# Mutating a nanobody against a bacterial DUF559 protein

The target is a bacterial DUF559 domain-containing protein.

Target sequence: MSRLASQFERLWALHRGPALTKEVTFYPGRRFRFDYAHQAINGFKAAIELDGGVFVGGRHSRGMGQVRDAEKGRLAAYSGWNVIHFTSKCLTLENIKQAVEWFWKKIKERA

Starting nanobody, numbered sequentially rather than by an antibody scheme: DVQLQASGGGSVQAGGSLRLSCVASQNVFSSNLVGWYRQVPGSQRERVALIILGDLYYAGSVEGRFTISRDNAKNSIYLQMNNLKPEDSAVYYCRADLGRVYWGQGTQVTVSS

In silico complex, binder last:
């Protein structure tokens, strides 16, 4: 488990976020995966992406990586997924609290 | 490891009542999302009754007939099912969220006309 993933999981638990499933595939015939996802049986779908390596010239900074990330984003949107991204700079207590509150609000709206 | 055990199912004639119980091996029903789902063969599992952040939510088809309750001292949730109809026949599953989603093994409810 990466350091970013461990930090996210600790903060999510601290704020009593809803249960998440790890490494979720979401589009038939492709191998795209979300780091974490919540999928209510009643149709609400939301995912968390931890974007490590953004600041060090990793795959996200290269041309083919950007093309693949754009495709992943479009297919997620077309499939009804709400995707929330965290980088190391924005993985903070305040931002996690806001995300947790948003998740619970959406879960309750669809109950 | 968390284990949920559902019980109380059985066969009953339409108009009858049943009370389902779900007992957990740990204190998981104080969590923020707990409740009951049901499934008939060939269909997706559907929501029946949930407790979310202390508020009660029911599927429209069971509202007014079913009541969910929680007893934290007994690590249990319950589903009181009154005025049962043949369309309520299904396997009923309890659910609890504790860092991840846990499901009970199910209890069969069969309502004959």
């Amino acid at each position: 488990m990466s350091r970013l993933a461990s930090q996210f999981e600790r903060l999510w638990a601290l704020h009593r976020g809803p249960a998440l499933t790890k490494e979720v595939t979401f589009y038939p015939g492709r191998r795209f995966r979300f780091d974490y996802a919540h999928q209510a049986i009643n149709g609400f779908k939301a995912a968390i992406e931890l974007d490590g390596g953004v600041f060090v010239g990793g795959r996200h900074s290269r041309g083919m990586g950007q093309v693949r990330d754009a495709e992943k984003g479009r297919l997620a949107a077309y499939s009804g997924w709400n995707v929330i991204h965290f980088t190391s700079k924005c993985l903070t207590l305040e931002n996690i609290k806001q995300a947790v509150e948003w998740f619970w609000k959406k879960i309750k709206e669809r109950a | 490891d968390v284990q949920l055990q559902a019980s109380g199912g059985g066969s009953v004639q339409a108009g009858g009542s049943l009370r389902l119980s779900c007992v957990a091996s740990q204190n998981v029903f104080s969590s923020n999302l707990v409740g009951w789902y049901r499934q008939v063969p060939g269909s997706q599992r559907e929501r029946v009754a949930l407790i979310i952040l202390g508020d009660l939510y029911y599927a429209g088809s069971v509202e007014g007939r079913f009541t969910i309750s929680r007893d934290n001292a007994k690590n249990s949730i319950y589903l009181q099912m009154n005025n049962l109809k043949p369309e309520d026949s299904a396997v009923y599953y309890c659910r609890a969220d504790l860092g991840r989603v846990y499901w009970g093994q199910g209890t069969q409810v069969t309502v004959s006309s």

All structures and changes in binding described here are computed predictions, not laboratory observations.

## 1. N32K+L33K+L53P

The binder's Asn32 and Leu33 in CDR1 and Leu53 in CDR2 all rest against Trp104, on a target helix. Once N32K+L33K+L53P is introduced, the nanobody becomes a weaker predicted binder, so the starting design remains the parent.

The variant cannot be placed reliably on the target. Adding positive charges and a backbone-restricting proline may disturb the packing around the tryptophan, but no single mutation can be blamed.

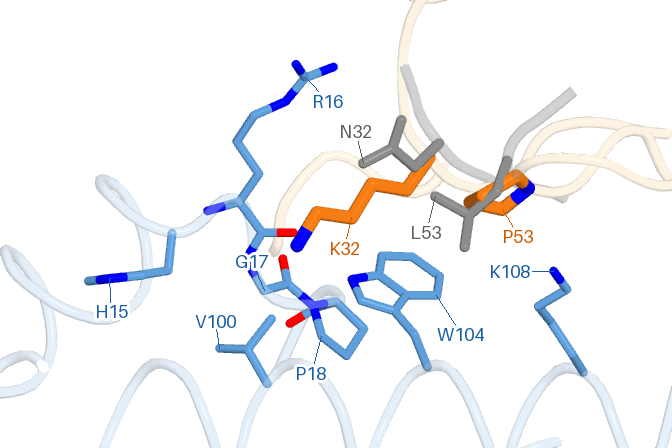
N32K+L53P is overlaid on the parent's pose near target Arg16, Trp104 and Lys108, with old side chains gray, new ones orange and target residues blue. Throughout, dashed lines are the polar contacts of just the one model drawn; the text follows the consensus of the predictions, so the two can differ.

## 2. L33R

L33R puts a long, positively charged arginine in place of the binder leucine that lies against target Trp104. If I had to sum up its predicted effect in a word, it'd be worse, and the parent stays.

No dependable bound structure emerges. The starting interface apparently does not accommodate the swap, though there are no contacts to show why.

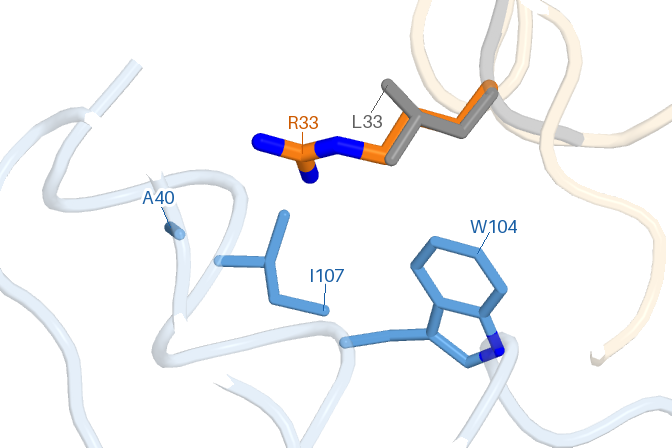
L33R is overlaid on the parent's pose beside target Ala40, Trp104 and Ile107.

## 3. N32L+I52S+G99M

Binder Asn32 touches target Trp104, while Ile52 in CDR2 meets both Trp104 and Lys108. Gly99 in CDR3 only grazes the target loop at Ala19 and Leu20. On this prediction, N32L+I52S+G99M would make binding weaker, and it is dropped.

The binder's placement is uncertain. Trading isoleucine for a small, polar serine plausibly costs hydrophobic packing, although either accompanying mutation could also contribute.

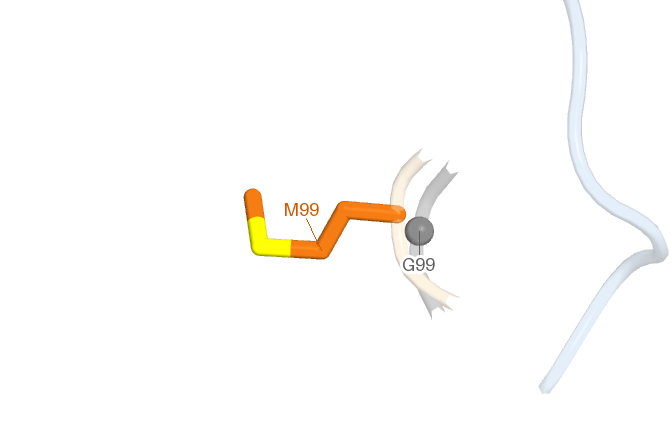
G99M is overlaid on the parent's pose, with no target residue near enough to draw.

## 4. I52T

Binder Ile52 sits against target Trp104 and Lys108. Threonine keeps its branching at the beta carbon but is smaller and carries a hydroxyl. With I52T introduced, the nanobody is expected to bind more weakly, so isoleucine stays.

There is again no trustworthy pose. This single mutation suggests that branching alone is insufficient, and that isoleucine's nonpolar bulk matters.

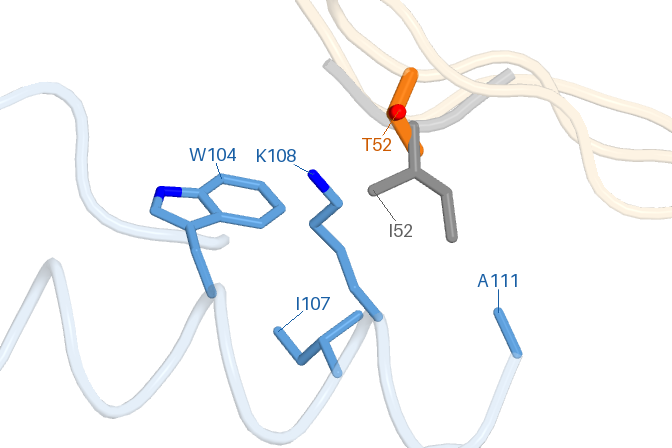
I52T is overlaid on the parent's pose near target Trp104, Ile107, Lys108 and Ala111.

## 5. L53Y+D55F+V101E

In CDR2, Leu53 leans on target Trp104 and Asp55 brushes target Lys108. In CDR3, Val101 just reaches target Ala19. In a word, the prediction for L53Y+D55F+V101E is worse, and the parent is unchanged.

No clear binding arrangement is found. The new aromatic rings might crowd the helix, or removing an acid near the lysine and adding one in CDR3 might be unfavorable. The variant cannot separate these possibilities.

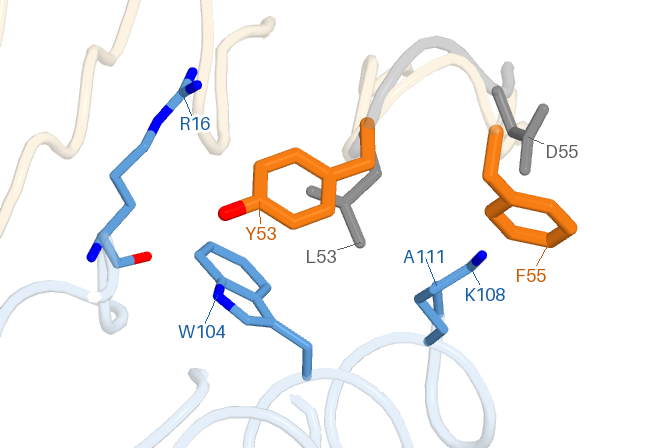
L53Y+D55F is overlaid on the parent's pose near target Arg16, Trp104, Lys108 and Ala111.

## 6. L53Q+L98G+G99F

Binder Leu53 contacts target Trp104. In CDR3, Leu98 has no consistent partner, and Gly99 skims target Ala19 and Leu20. On this prediction, L53Q+L98G+G99F would make binding much stronger, and the variant becomes the parent.

Binder Gln53 still lies against Trp104, and it also packs against and hydrogen bonds to target Lys108. Glutamine seems suited to this spot, offering methylene groups for packing and an amide for the lysine. Binder Gly98 only grazes Ala19, and Phe99 makes similarly faint contact with Ala19 and Leu20. The hydrogen bond is an appealing explanation, but the gain belongs to the three mutations together.

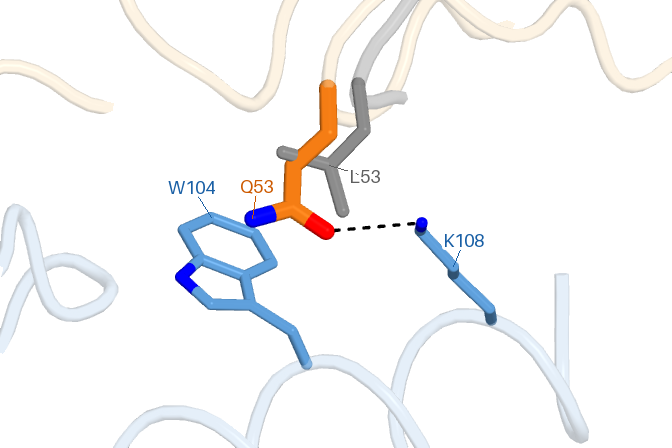
L53Q is shown with target Trp104 and Lys108.

## 7. I52L

I52L keeps the size of binder Ile52, which contacts target Trp104 and Lys108, but moves its branch one carbon outward. Once it is introduced, the nanobody becomes a much weaker predicted binder, and the mutation is discarded.

Leu52 keeps those neighbors and adds target Ile107. Elsewhere, however, target Lys108 loses the parent's salt bridge with binder Asp55 and its packing with binder Tyr57. Isoleucine's exact shape probably helps seat the rest of CDR2, so even a conservative swap can be costly.

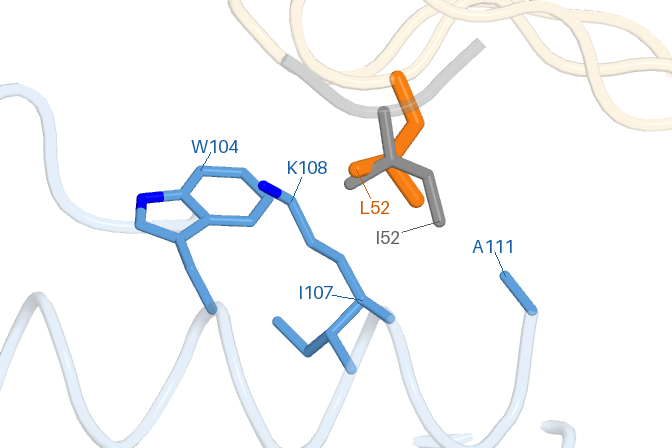
I52L is shown with target Trp104, Ile107, Lys108 and Ala111.

## 8. L33V

L33V shortens the CDR1 side chain that touches target Trp104 while keeping it hydrophobic. If I had to sum up the prediction, it'd be far worse, so the parent keeps leucine.

The variant has no convincing docked position. Valine may simply be too short to reach the tryptophan.

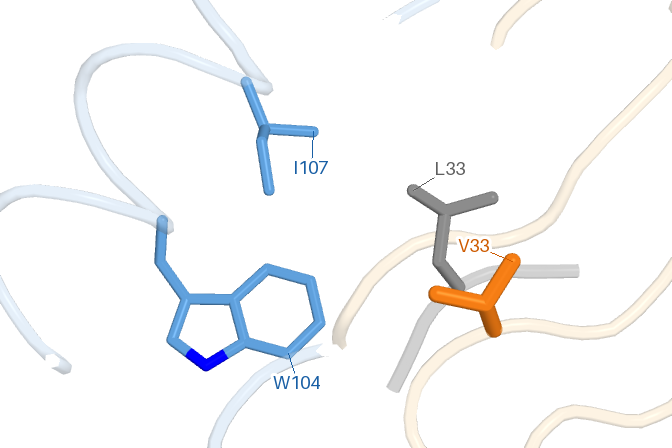
L33V is shown with target Trp104 and Ile107.

## 9. D97N

Asp97 in CDR3 rests on target Ala19, and asparagine offers nearly the same shape without the charge. On this prediction, D97N would make binding weaker, and it is not kept.

Asn97 retains the packing and adds a hydrogen bond to the Ala19 backbone, so the contacts do not explain the loss. The negative charge may matter, and an extra hydrogen bond is evidently no guarantee of improvement.

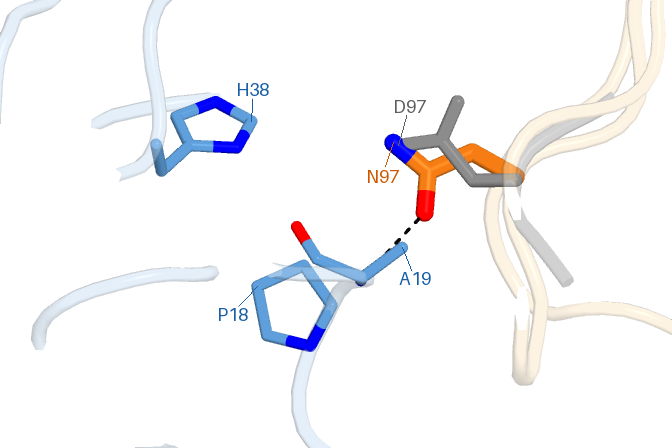
D97N is shown with target Pro18, Ala19 and His38.

## 10. G98H

G98H adds an imidazole side chain at binder Gly98, which lightly brushes target Ala19. Once it is introduced, the nanobody is predicted to bind about as tightly as before, and the parent stands.

His98 finds no lasting contact with the target, which probably explains why the added bulk matters so little.

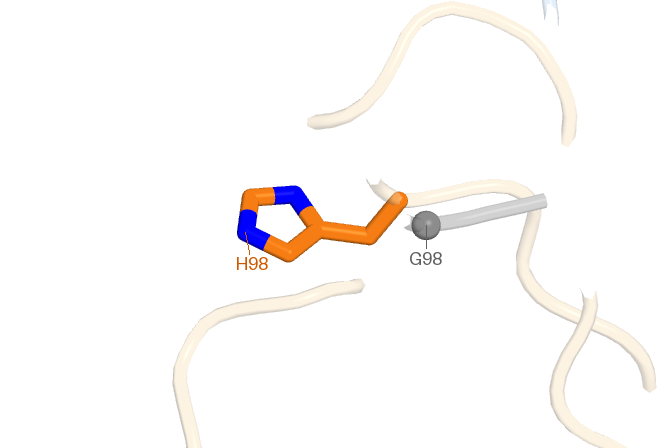
G98H is shown, with no target residue close enough to draw.

## 11. L33F

L33F replaces the binder leucine beside target Trp104 with a larger, aromatic residue. My word for the predicted effect is neutral, and the mutation is not carried forward.

Phe33 lies against target Trp104 and extends to Ile107. There appears to be room for a larger side chain, although this extra hydrophobic contact brings no clear benefit.

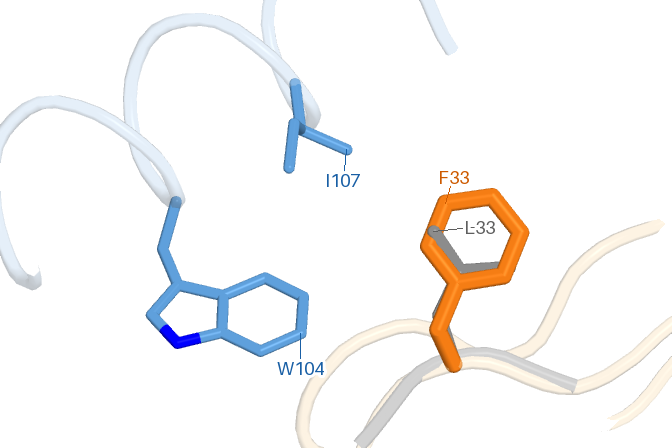
L33F is shown with target Trp104 and Ile107.

## 12. L33S

L33S puts a small, polar serine where binder Leu33 meets target Trp104. On this prediction, it would make binding much weaker, and the parent is retained.

The complex cannot be modelled with confidence. Since hydrophobic valine also fares badly while phenylalanine is tolerated, lost reach is a likelier cause than polarity alone.

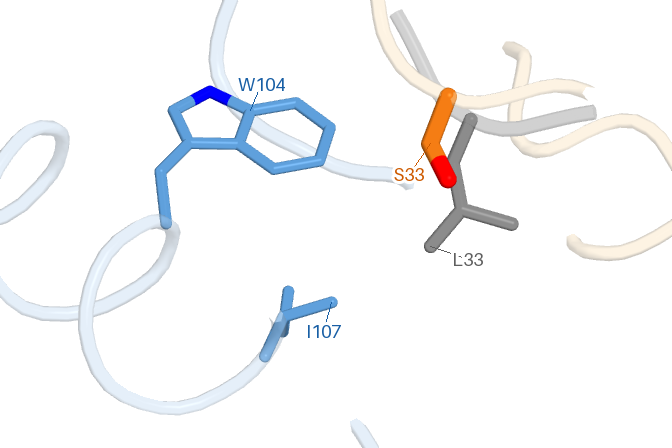
L33S is shown with target Trp104 and Ile107.

## 13. Y57W

Tyr57 in CDR2 lies across target Lys108 and Ala111. Once Y57W enlarges its ring system, the nanobody becomes a weaker predicted binder, so tyrosine stays.

Trp57 packs against target Lys108 and Arg110 and hydrogen bonds to the Lys108 backbone. The backbone of binder Tyr58 gains a hydrogen bond to Arg110. Binder Arg47 gains one to the backbone of target Ile107 but stops packing against Ala111. The larger ring seems to rearrange this region, and the lost packing at Ala111 may outweigh the new bonds.

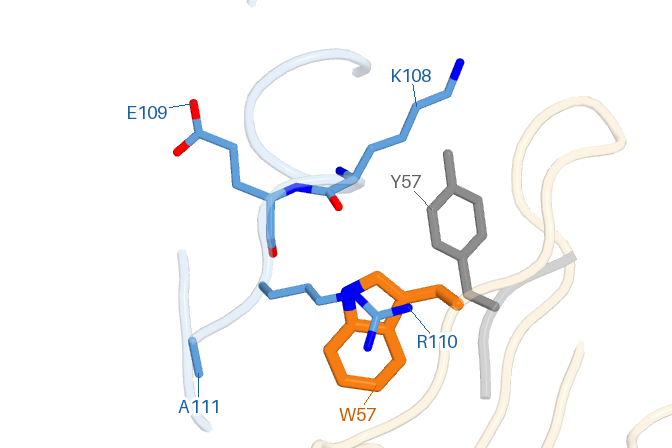
Y57W is shown with target Lys108, Glu109, Arg110 and Ala111.

## 14. F99Y

F99Y adds a hydroxyl to binder Phe99, which makes only glancing contact with target Ala19 and Leu20. If I had to give the prediction one word, it'd be neutral, and the parent keeps phenylalanine.

Tyr99 has no persistent target contact, so the hydroxyl presumably has little to gain or disrupt in this pose.

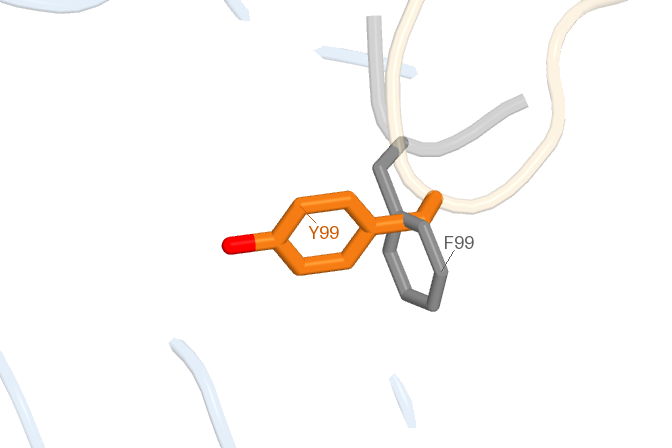
F99Y is shown, with no target residue within drawing distance.

## 15. V101A

V101A trims a CDR3 valine that scarcely reaches target Ala19. On this prediction, it would make binding stronger, and the variant becomes the parent.

Ala101 itself only brushes target Ala19 and Gln39, and the more substantial changes occur elsewhere. Binder Asn32 now packs against target Arg16, binder Asp97 hydrogen bonds to the Ala19 backbone, and binder Phe99 meets target Glu9. The smaller side chain may let the binding loops settle closer to the target.

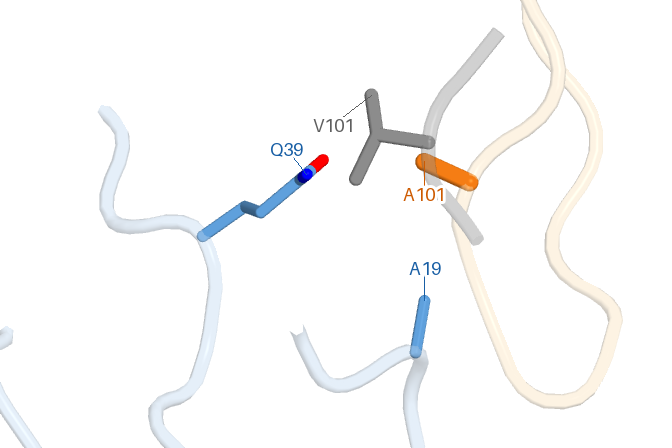
V101A is shown with target Ala19 and Gln39.

## 16. L33R

Binder Leu33 still rests on target Trp104, and L33R now enters a parent carrying L53Q+L98G+G99F+V101A. Once it is introduced, the nanobody becomes a tighter predicted binder, and the mutation is kept.

Arg33 packs against target Trp104 and Ile107 and hydrogen bonds to His38, on a target strand. Its hydrocarbon stem probably does leucine's job while its polar tip reaches a new partner. The same mutation is unfavorable in variant 2, so its value depends on the surrounding sequence, perhaps because the intervening mutations position the binder to use that reach.

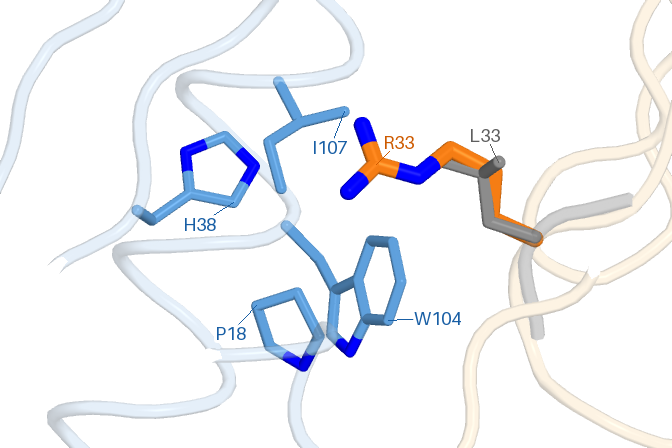
L33R is shown with target Pro18, His38, Trp104 and Ile107.

## The resulting design and what the target wants

The best design is variant 16, which carries L33R+L53Q+L98G+G99F+V101A. It is predicted to bind far better than the start, with a confidently modelled interface.

Final sequence: DVQLQASGGGSVQAGGSLRLSCVASQNVFSSNRVGWYRQVPGSQRERVALIIQGDLYYAGSVEGRFTISRDNAKNSIYLQMNNLKPEDSAVYYCRADGFRAYWGQGTQVTVSS

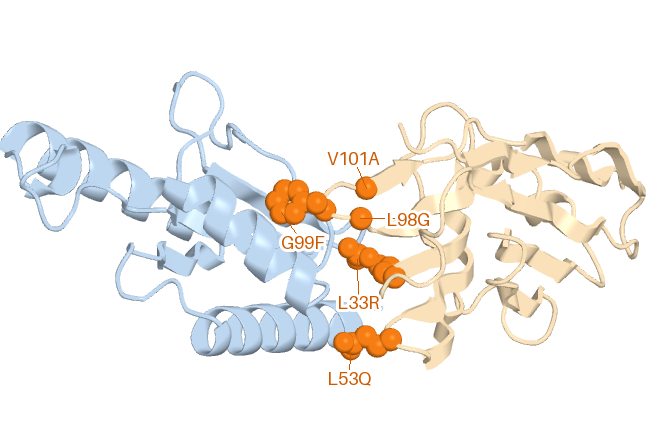
The whole final complex shows the target in pale blue and the binder in pale orange, with side chains that differ from the start as orange spheres.

The predictions favor a binder that fits closely around target Trp104 and Lys108. Binder position 33 needs reach: leucine or phenylalanine serves, and arginine improves on leucine in the later parent. In CDR2, the preferred residues are isoleucine at 52 and tyrosine at 57. Beside them, Gln53 hydrogen bonds to Lys108 and Asp55 forms a salt bridge with it, though neither is tested alone.

Along the target loop from Arg16 to Leu20, the predictions favor aspartate at binder position 97 and a small alanine at 101. Binder Ser30 and Asn32 hydrogen bond with Arg16. In the final complex, binder Phe99 nestles against target Phe8, Glu9, Trp12, Leu20 and Tyr36, and its backbone hydrogen bonds to that of Leu20, suggesting that an aromatic residue suits this site. The binder's framework completes the interface, with Tyr37 and Trp103 against target Ile41 and Arg47 holding target Ala111.

The predictions argue against short side chains at binder position 33, smaller polar or differently branched ones at 52, tryptophan at 57 and asparagine at 97. They favor side chains that preserve their neighbors' fit, so a new contact is best judged alongside whatever it displaces.